# Designing a minibinder for a Morganellaceae tail protein

A phenylalanine sits on a strand of the target, a tail protein from Morganellaceae, amid a surface that mixes hydrophobic and polar side chains.

Target sequence: MQDKKPDVLVSDGCNLVIVTTPEYVKKAIEEHAQSRNHPNATLQDKGFVILSNDVGSNSETMAATPKAVKAAYDLANTANQNATKPQTKSSIKSVSGSWNVGSIISIPADLRGQVITFVRLSGLNAQHQALPVPLVDGITEQRLAGPQNNWVWLEFKFSDNSTNITVVNGNNANFVQIFYRE

Starting binder: GIITITIRIRVTLNDDGTFTVEQLSATANSDDVDDDDTEYGPPEVEEEGNILTLTYTAEKEAQ

Backbone model:
Amino acid sequence: MQDKKPDVLVSDGCNLVIVTTPEYVKKAIEEHAQSRNHPNATLQDKGFVILSNDVGSNSETMAATPKAVKAAYDLANTANQNATKPQTKSSIKSVSGSWNVGSIISIPADLRGQVITFVRLSGLNAQHQALPVPLVDGITEQRLAGPQNNWVWLEFKFSDNSTNITVVNGNNANFVQIFYRE
Amino acid sequence: GIITITIRIRVTLNDDGTFTVEQLSATANSDDVDDDDTEYGPPEVEEEGNILTLTYTAEKEAQ
Repeated sequence: MQDKKPDVLVSDGCNLVIVTTPEYVKKAIEEHAQSRNHPNATLQDKGFVILSNDVGSNSETMAATPKAVKAAYDLANTANQNATKPQTKSSIKSVSGSWNVGSIISIPADLRGQVITFVRLSGLNAQHQALPVPLVDGITEQRLAGPQNNWVWLEFKFSDNSTNITVVNGNNANFVQIFYRE
Repeated sequence: GIITITIRIRVTLNDDGTFTVEQLSATANSDDVDDDDTEYGPPEVEEEGNILTLTYTAEKEAQ
């Protein structure tokens, strides 16, 4: 039966058996890791990087994947197509409703990069304002001109590639029409 | 009572991709219209070319 625990005898004629200890193995692994220089990359120094698919990240500690780059490319192409639609072949589309804070508005089109127009009611007056649709989903604050130069403050959440607009907050949001190009 | 507001607007898509919205008329069946306190339901919409006729209703206890 082989002895799994080495003994070291210090005497004349002693058989010396050298075995690795757990601490020696641990130290060797640490030295190997250090000798390969495994620091994370920075803007100044090379190193390991973590990949990210997040198109909207502002991180400077991760590298973009080709998938993230493709998503950004597809978005830019959609925005370019939407921006060029106002020429001779665009048509006017509308969504009608009665929208206030908490309302969810569904648009049957990808409007990223387009400037749409909201219409709100103020008594008998239909007021309208342009709203740039963001290229990346998220919350956008808008300040729309109100009567007598008072501003109407509003918060919109764009989701599902700007096909879904939530009126998150605001002070007098009585919206009734949205116009967009198709 | 029931307040009914009918608004007619013309919408034009300009060559630069912006919209011009022009209010052609607005009528109400009551003089007691208050834009800050009145909540309207979804409009009935009639389209005639680029002109929309929007009819809104609201219930108001001011009579």

Every structure and every effect on binding here is computed rather than measured. The binder has 63 residues, so all higher residue numbers belong to the target, and all others mentioned belong to the binder.

Initially, binder residues Ile9, Val11, Phe19, Val21 and Leu52 surround that phenylalanine, Phe179. Each design is compared with its parent, the best design so far.

## 1. V21A

If V21A is made, binding is predicted to be far poorer. Val21 rests against the target's His128 and Phe179. Alanine probably leaves a gap there, and no reliable bound structure emerges.

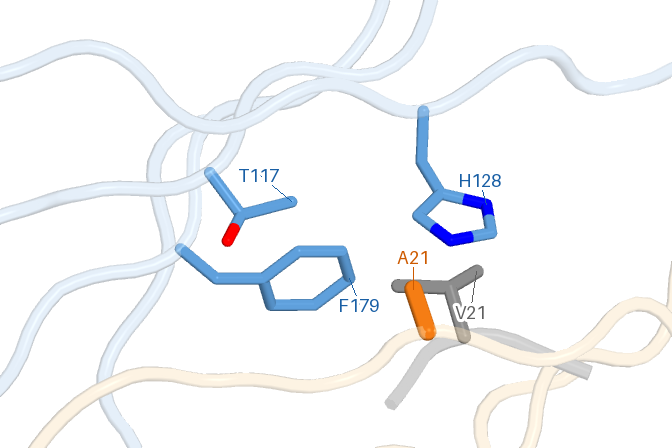
V21A, with the old side chain gray, the new one orange, and target residues Thr117, His128 and Phe179 blue. Only one of the repeated predictions is pictured each time, with dashes for its possible hydrogen bonds; the text goes by what most predictions agree on, which may be fewer bonds.

## 2. L13K

L13K modifies the binder, and its predicted affinity falls. Leu13 nestles among the target's Ser90, Ile92 and Arg181. The mutant's placement is uncertain, but a positive charge may be unwelcome between an isoleucine and an arginine.

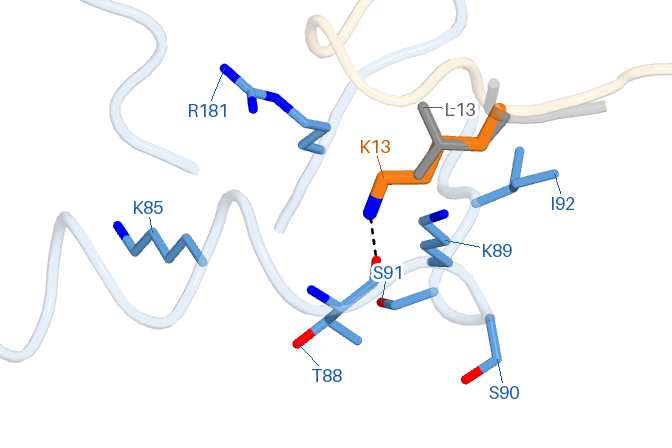
L13K with target residues including Ser90, Ile92 and Arg181.

## 3. Y40F

With Y40F in place, the binder is expected to bind better. Residue 40 keeps its backbone hydrogen bond to target Ser98 and now meets Leu121, while binder Pro42 gains contact with Ser98. Without its hydroxyl, the ring plausibly suits the leucine better. This design becomes the parent.

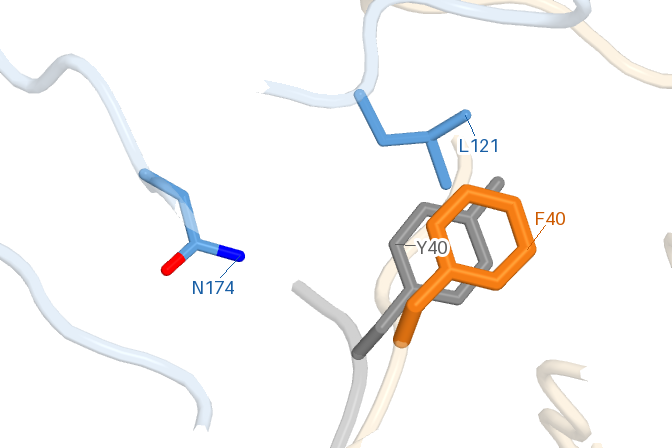
Y40F beside target Leu121 and Asn174.

## 4. D15N/L54M

The D15N/L54M design falls far short of the parent in predicted binding. Residue 15 loses a glancing contact with target Gln87, and Met54 only grazes Gln177, where leucine was seated. Binder Pro42 and Pro43 also part from Ser98 and Val176, respectively. Either mutation could be responsible.

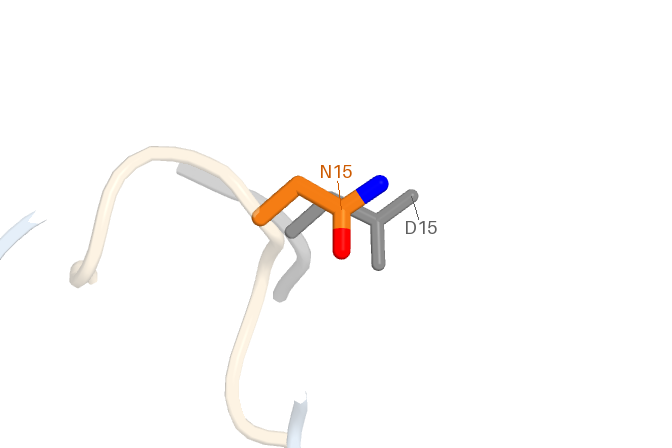
D15N, with no target residue close enough to draw.

## 5. Q23K/L52Q

The Q23K/L52Q variant is a keeper, predicted to bind far better. Gln52 preserves leucine's contact with target Phe179, reaches Ile92 and hydrogen-bonds to Ser94. Lys23 retains a hydrogen bond to the Leu124 backbone but gives up Asn125 and Ala126. Binder Ile9 switches from Phe179 to Val119.

Glutamine's ability to both pack and hydrogen-bond is an attractive explanation, though neither mutation is tested alone. Both join Y40F in the parent.

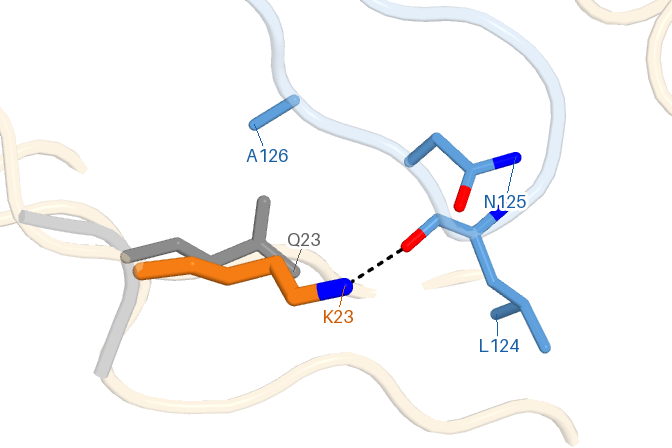
Q23K beside target Leu124, Asn125 and Ala126.

## 6. T38K

If T38K is made, poorer binding is expected. Thr38 just brushes target Gly123, whereas lysine reaches Ser122 and Asn174 and comes close to Arg120. Repulsion may outweigh the added packing. Binder Glu47 also loses Ile92, and Asn50 loses its hydrogen bonds to the Ser90 and Ile92 backbone.

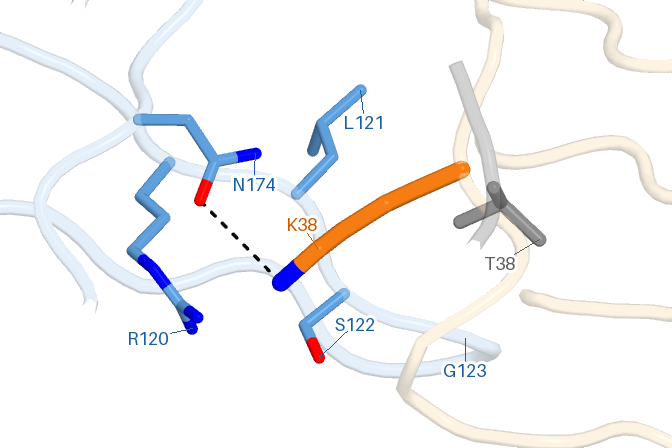
T38K with target residues including Arg120, Ser122 and Asn174.

## 7. V11L/D15Q

V11L/D15Q alters the binder, and its computed affinity drops sharply. In the parent, Val11 fits against target Ile92 and Phe179, while Asp15 skims Gln87. Leucine might crowd the valine's site, but with paired mutations and no dependable structure, the cause stays open.

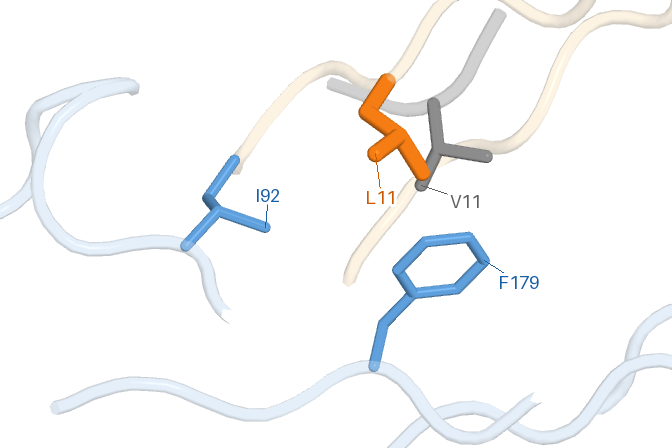
V11L beside target Ile92 and Phe179.

## 8. F19I/Y56F

With F19I/Y56F in place, the binder is predicted to bind far worse. Ile19 still contacts target Ile92, Thr117, Phe179 and Tyr180, adding a backbone hydrogen bond to Thr117. Phe56 keeps Leu121 and Val176 but lacks the hydroxyl that bonded to Gln177. The binder shifts, and the cost could reflect the missing ring, the missing hydroxyl or both.

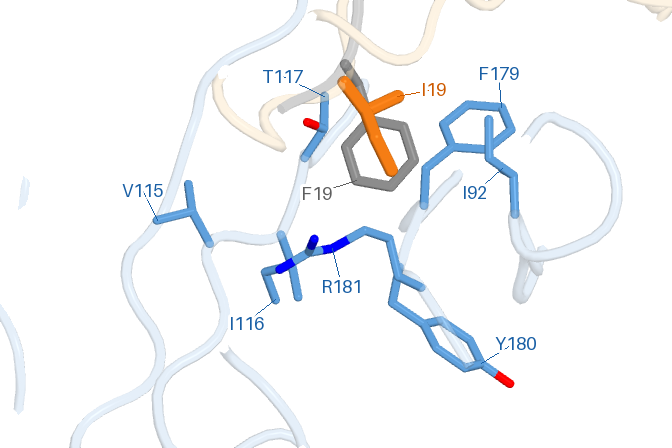
F19I with target residues including Ile92, Thr117, Phe179 and Tyr180.

## 9. T38R

The T38R design is computed to underperform the parent by a wide margin. Threonine's light touch on target Gly123 disappears, and arginine finds no stable partner. Binder Ile7 loses Leu121 and Leu13 loses Ser90, while Ile9 and Val21 gain Phe179. The local contacts do not explain so large a loss.

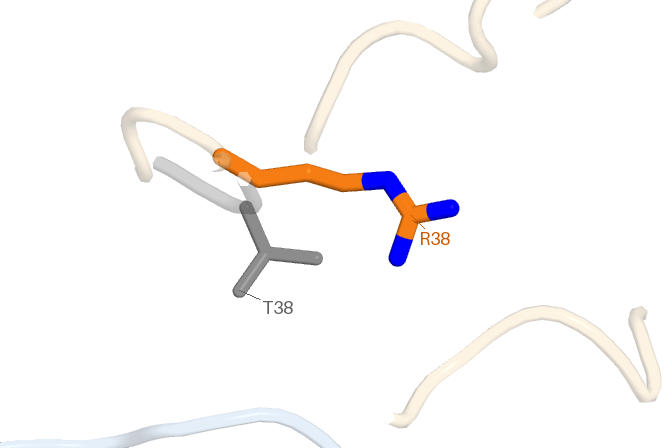
T38R, with the parent laid onto the new pose and no target residue near enough to draw.

## 10. L13V/G17Y

The L13V/G17Y variant is dropped, as its predicted binding is weaker. Leu13 spans target Ser90, Ser91, Ile92 and Arg181, but valine reaches only Ile92. Tyr17 lies against Pro86 and Arg181, replacing glycine's faint contacts, and binder Asn50 loses its bonds to the target backbone. The added ring may fail to repay these losses.

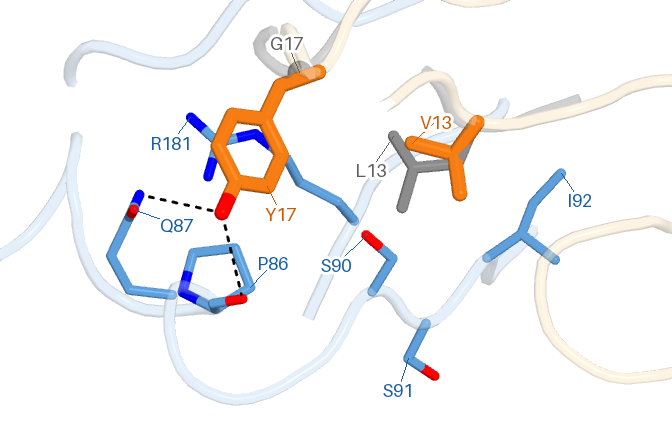
L13V/G17Y with target residues including Pro86, Ile92 and Arg181.

## 11. I7W/N50I

If I7W/N50I is made, binding is expected to be much poorer. Ile7 ordinarily touches target Leu121 and Leu124, and Asn50 bonds to the backbone of Ser90 and Ile92. Tryptophan may be too bulky, and isoleucine's side chain cannot hydrogen-bond. The mutant cannot be placed reliably, so both explanations are tentative.

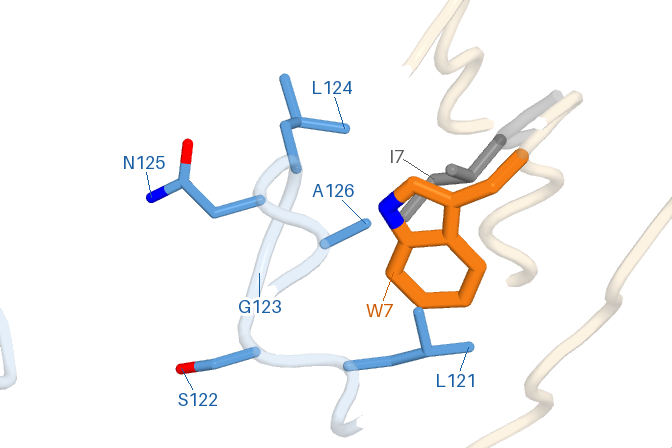
I7W beside the target stretch from Leu121 to Ala126.

## 12. I2V/I51T

I2V/I51T changes the binder, and its predicted affinity holds steady. Residue 2 makes no lasting contact in either form, and residue 51 only skims target Ile92, which probably explains the tolerance. The parent stays.

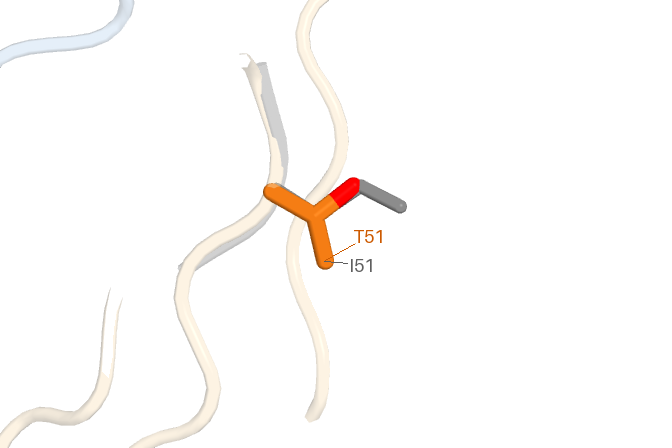
I51T, with no target residue within drawing range.

## 13. V11W

With V11W in place, modelled binding is worse. Tryptophan keeps target Ile92 and Phe179 and adds Lys89, but the binder moves, separating Ile7 from Leu124, Ile9 from Val119 and Leu13 from Ser90. Despite new contacts elsewhere, the site seems sized for valine, consistent with design 7.

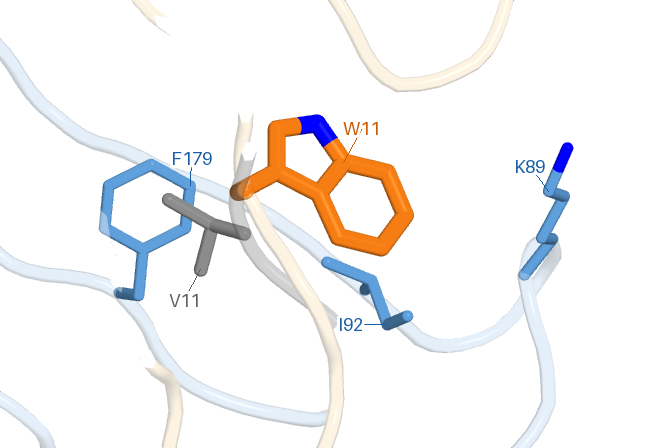
V11W beside target Lys89, Ile92 and Phe179.

## 14. K23E/Q52L

The K23E/Q52L design trails far behind the parent in predicted binding, and yields no trustworthy complex. Glutamate reverses the charge of a residue that bonds to the target's Leu124 backbone, while leucine cannot reproduce glutamine's bond to Ser94. Their effects cannot be separated.

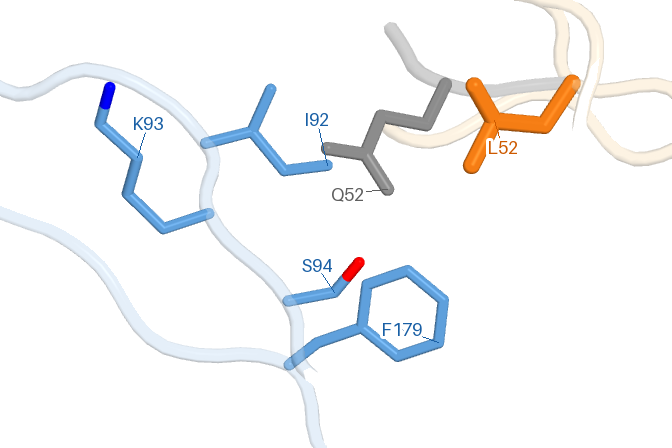
Q52L laid onto the parent's pose, with target Ile92, Lys93, Ser94 and Phe179.

## 15. I7M

The I7M variant brings no predicted gain or loss. Methionine retains target Leu121 and Leu124 and adds Asn125, while binder Ile9 loses Val119. A flexible hydrophobic chain of similar size apparently serves as well. The parent keeps Ile7.

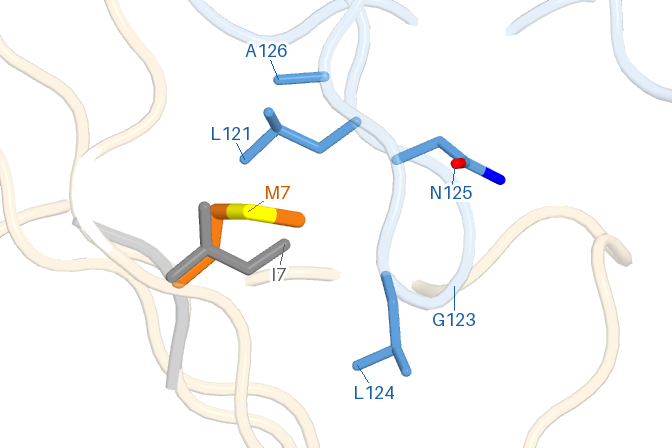
I7M with target residues including Leu121, Leu124 and Asn125.

## 16. Q52I

If Q52I is made, binding is predicted to be far poorer. Isoleucine keeps target Phe179 but loses Ile92 and the hydrogen bond to Ser94, and the binder repositions. This single mutation supports the idea that glutamine's reach and polar tip matter, in keeping with designs 5 and 14.

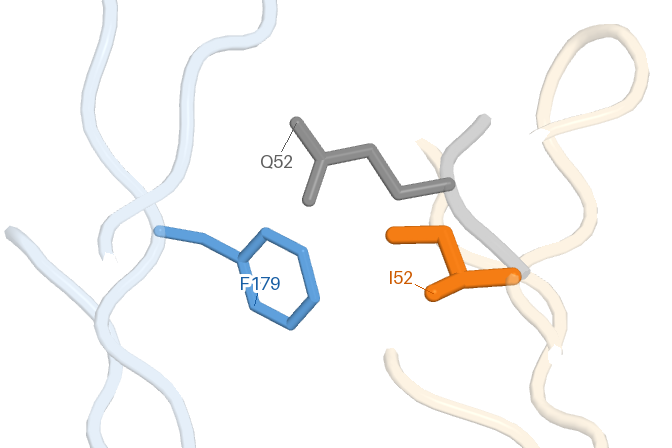
Q52I beside target Phe179, with the parent laid onto the new pose.

## 17. I9Y

I9Y modifies the binder, and its predicted affinity falls steeply. Tyrosine keeps target Val119, adds Phe179 and hydrogen-bonds to Gln177. However, the binder shifts, taking Val11 off Ile92 and Leu13 off Ser90 and Ser91. The large ring seems to win its contacts at its neighbors' expense.

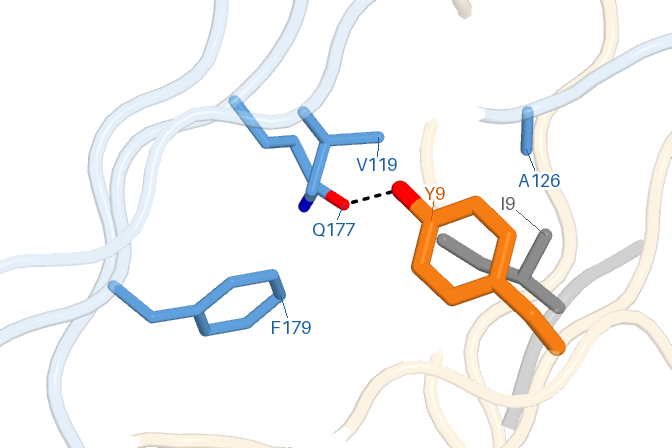
I9Y beside target Val119, Ala126, Gln177 and Phe179.

## What this target wants

The best is design 5, which carries Q23K/Y40F/L52Q. It is predicted to bind far better than the starting binder, with a confidently modelled interface.

Final binder: GIITITIRIRVTLNDDGTFTVEKLSATANSDDVDDDDTEFGPPEVEEEGNIQTLTYTAEKEAQ

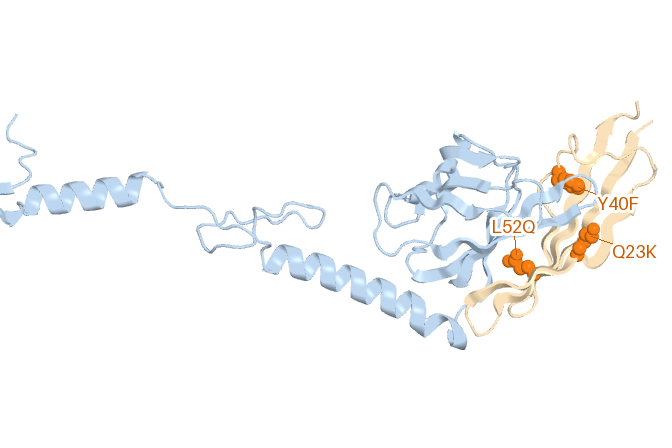
The final complex, with the target pale blue, the binder pale orange and the Q23K/Y40F/L52Q side chains as orange spheres.

The predictions favor closely fitted hydrophobic side chains around target Ile92 and Phe179: valine at binder position 11, leucine at 13 and, on evidence from paired mutations, phenylalanine at 19 and leucine at 54. Alongside, Ile9 covers Val119 and Val21 covers His128. Near target Leu121, they favor phenylalanine at 40 and accept isoleucine or methionine at 7.

Among polar residues, the best-supported preference is glutamine at 52, bonded to target Ser94. The favored design also bonds Lys23 and Asn50 to the target backbone and Tyr56 to Gln177, though none of these is tested alone.

The predictions disfavor large rings at 9 and 11, alanine at 21, isoleucine at 52, and positive charge at 13 or 38. Added contacts appear to help only when they preserve the fit of the rest of the interface.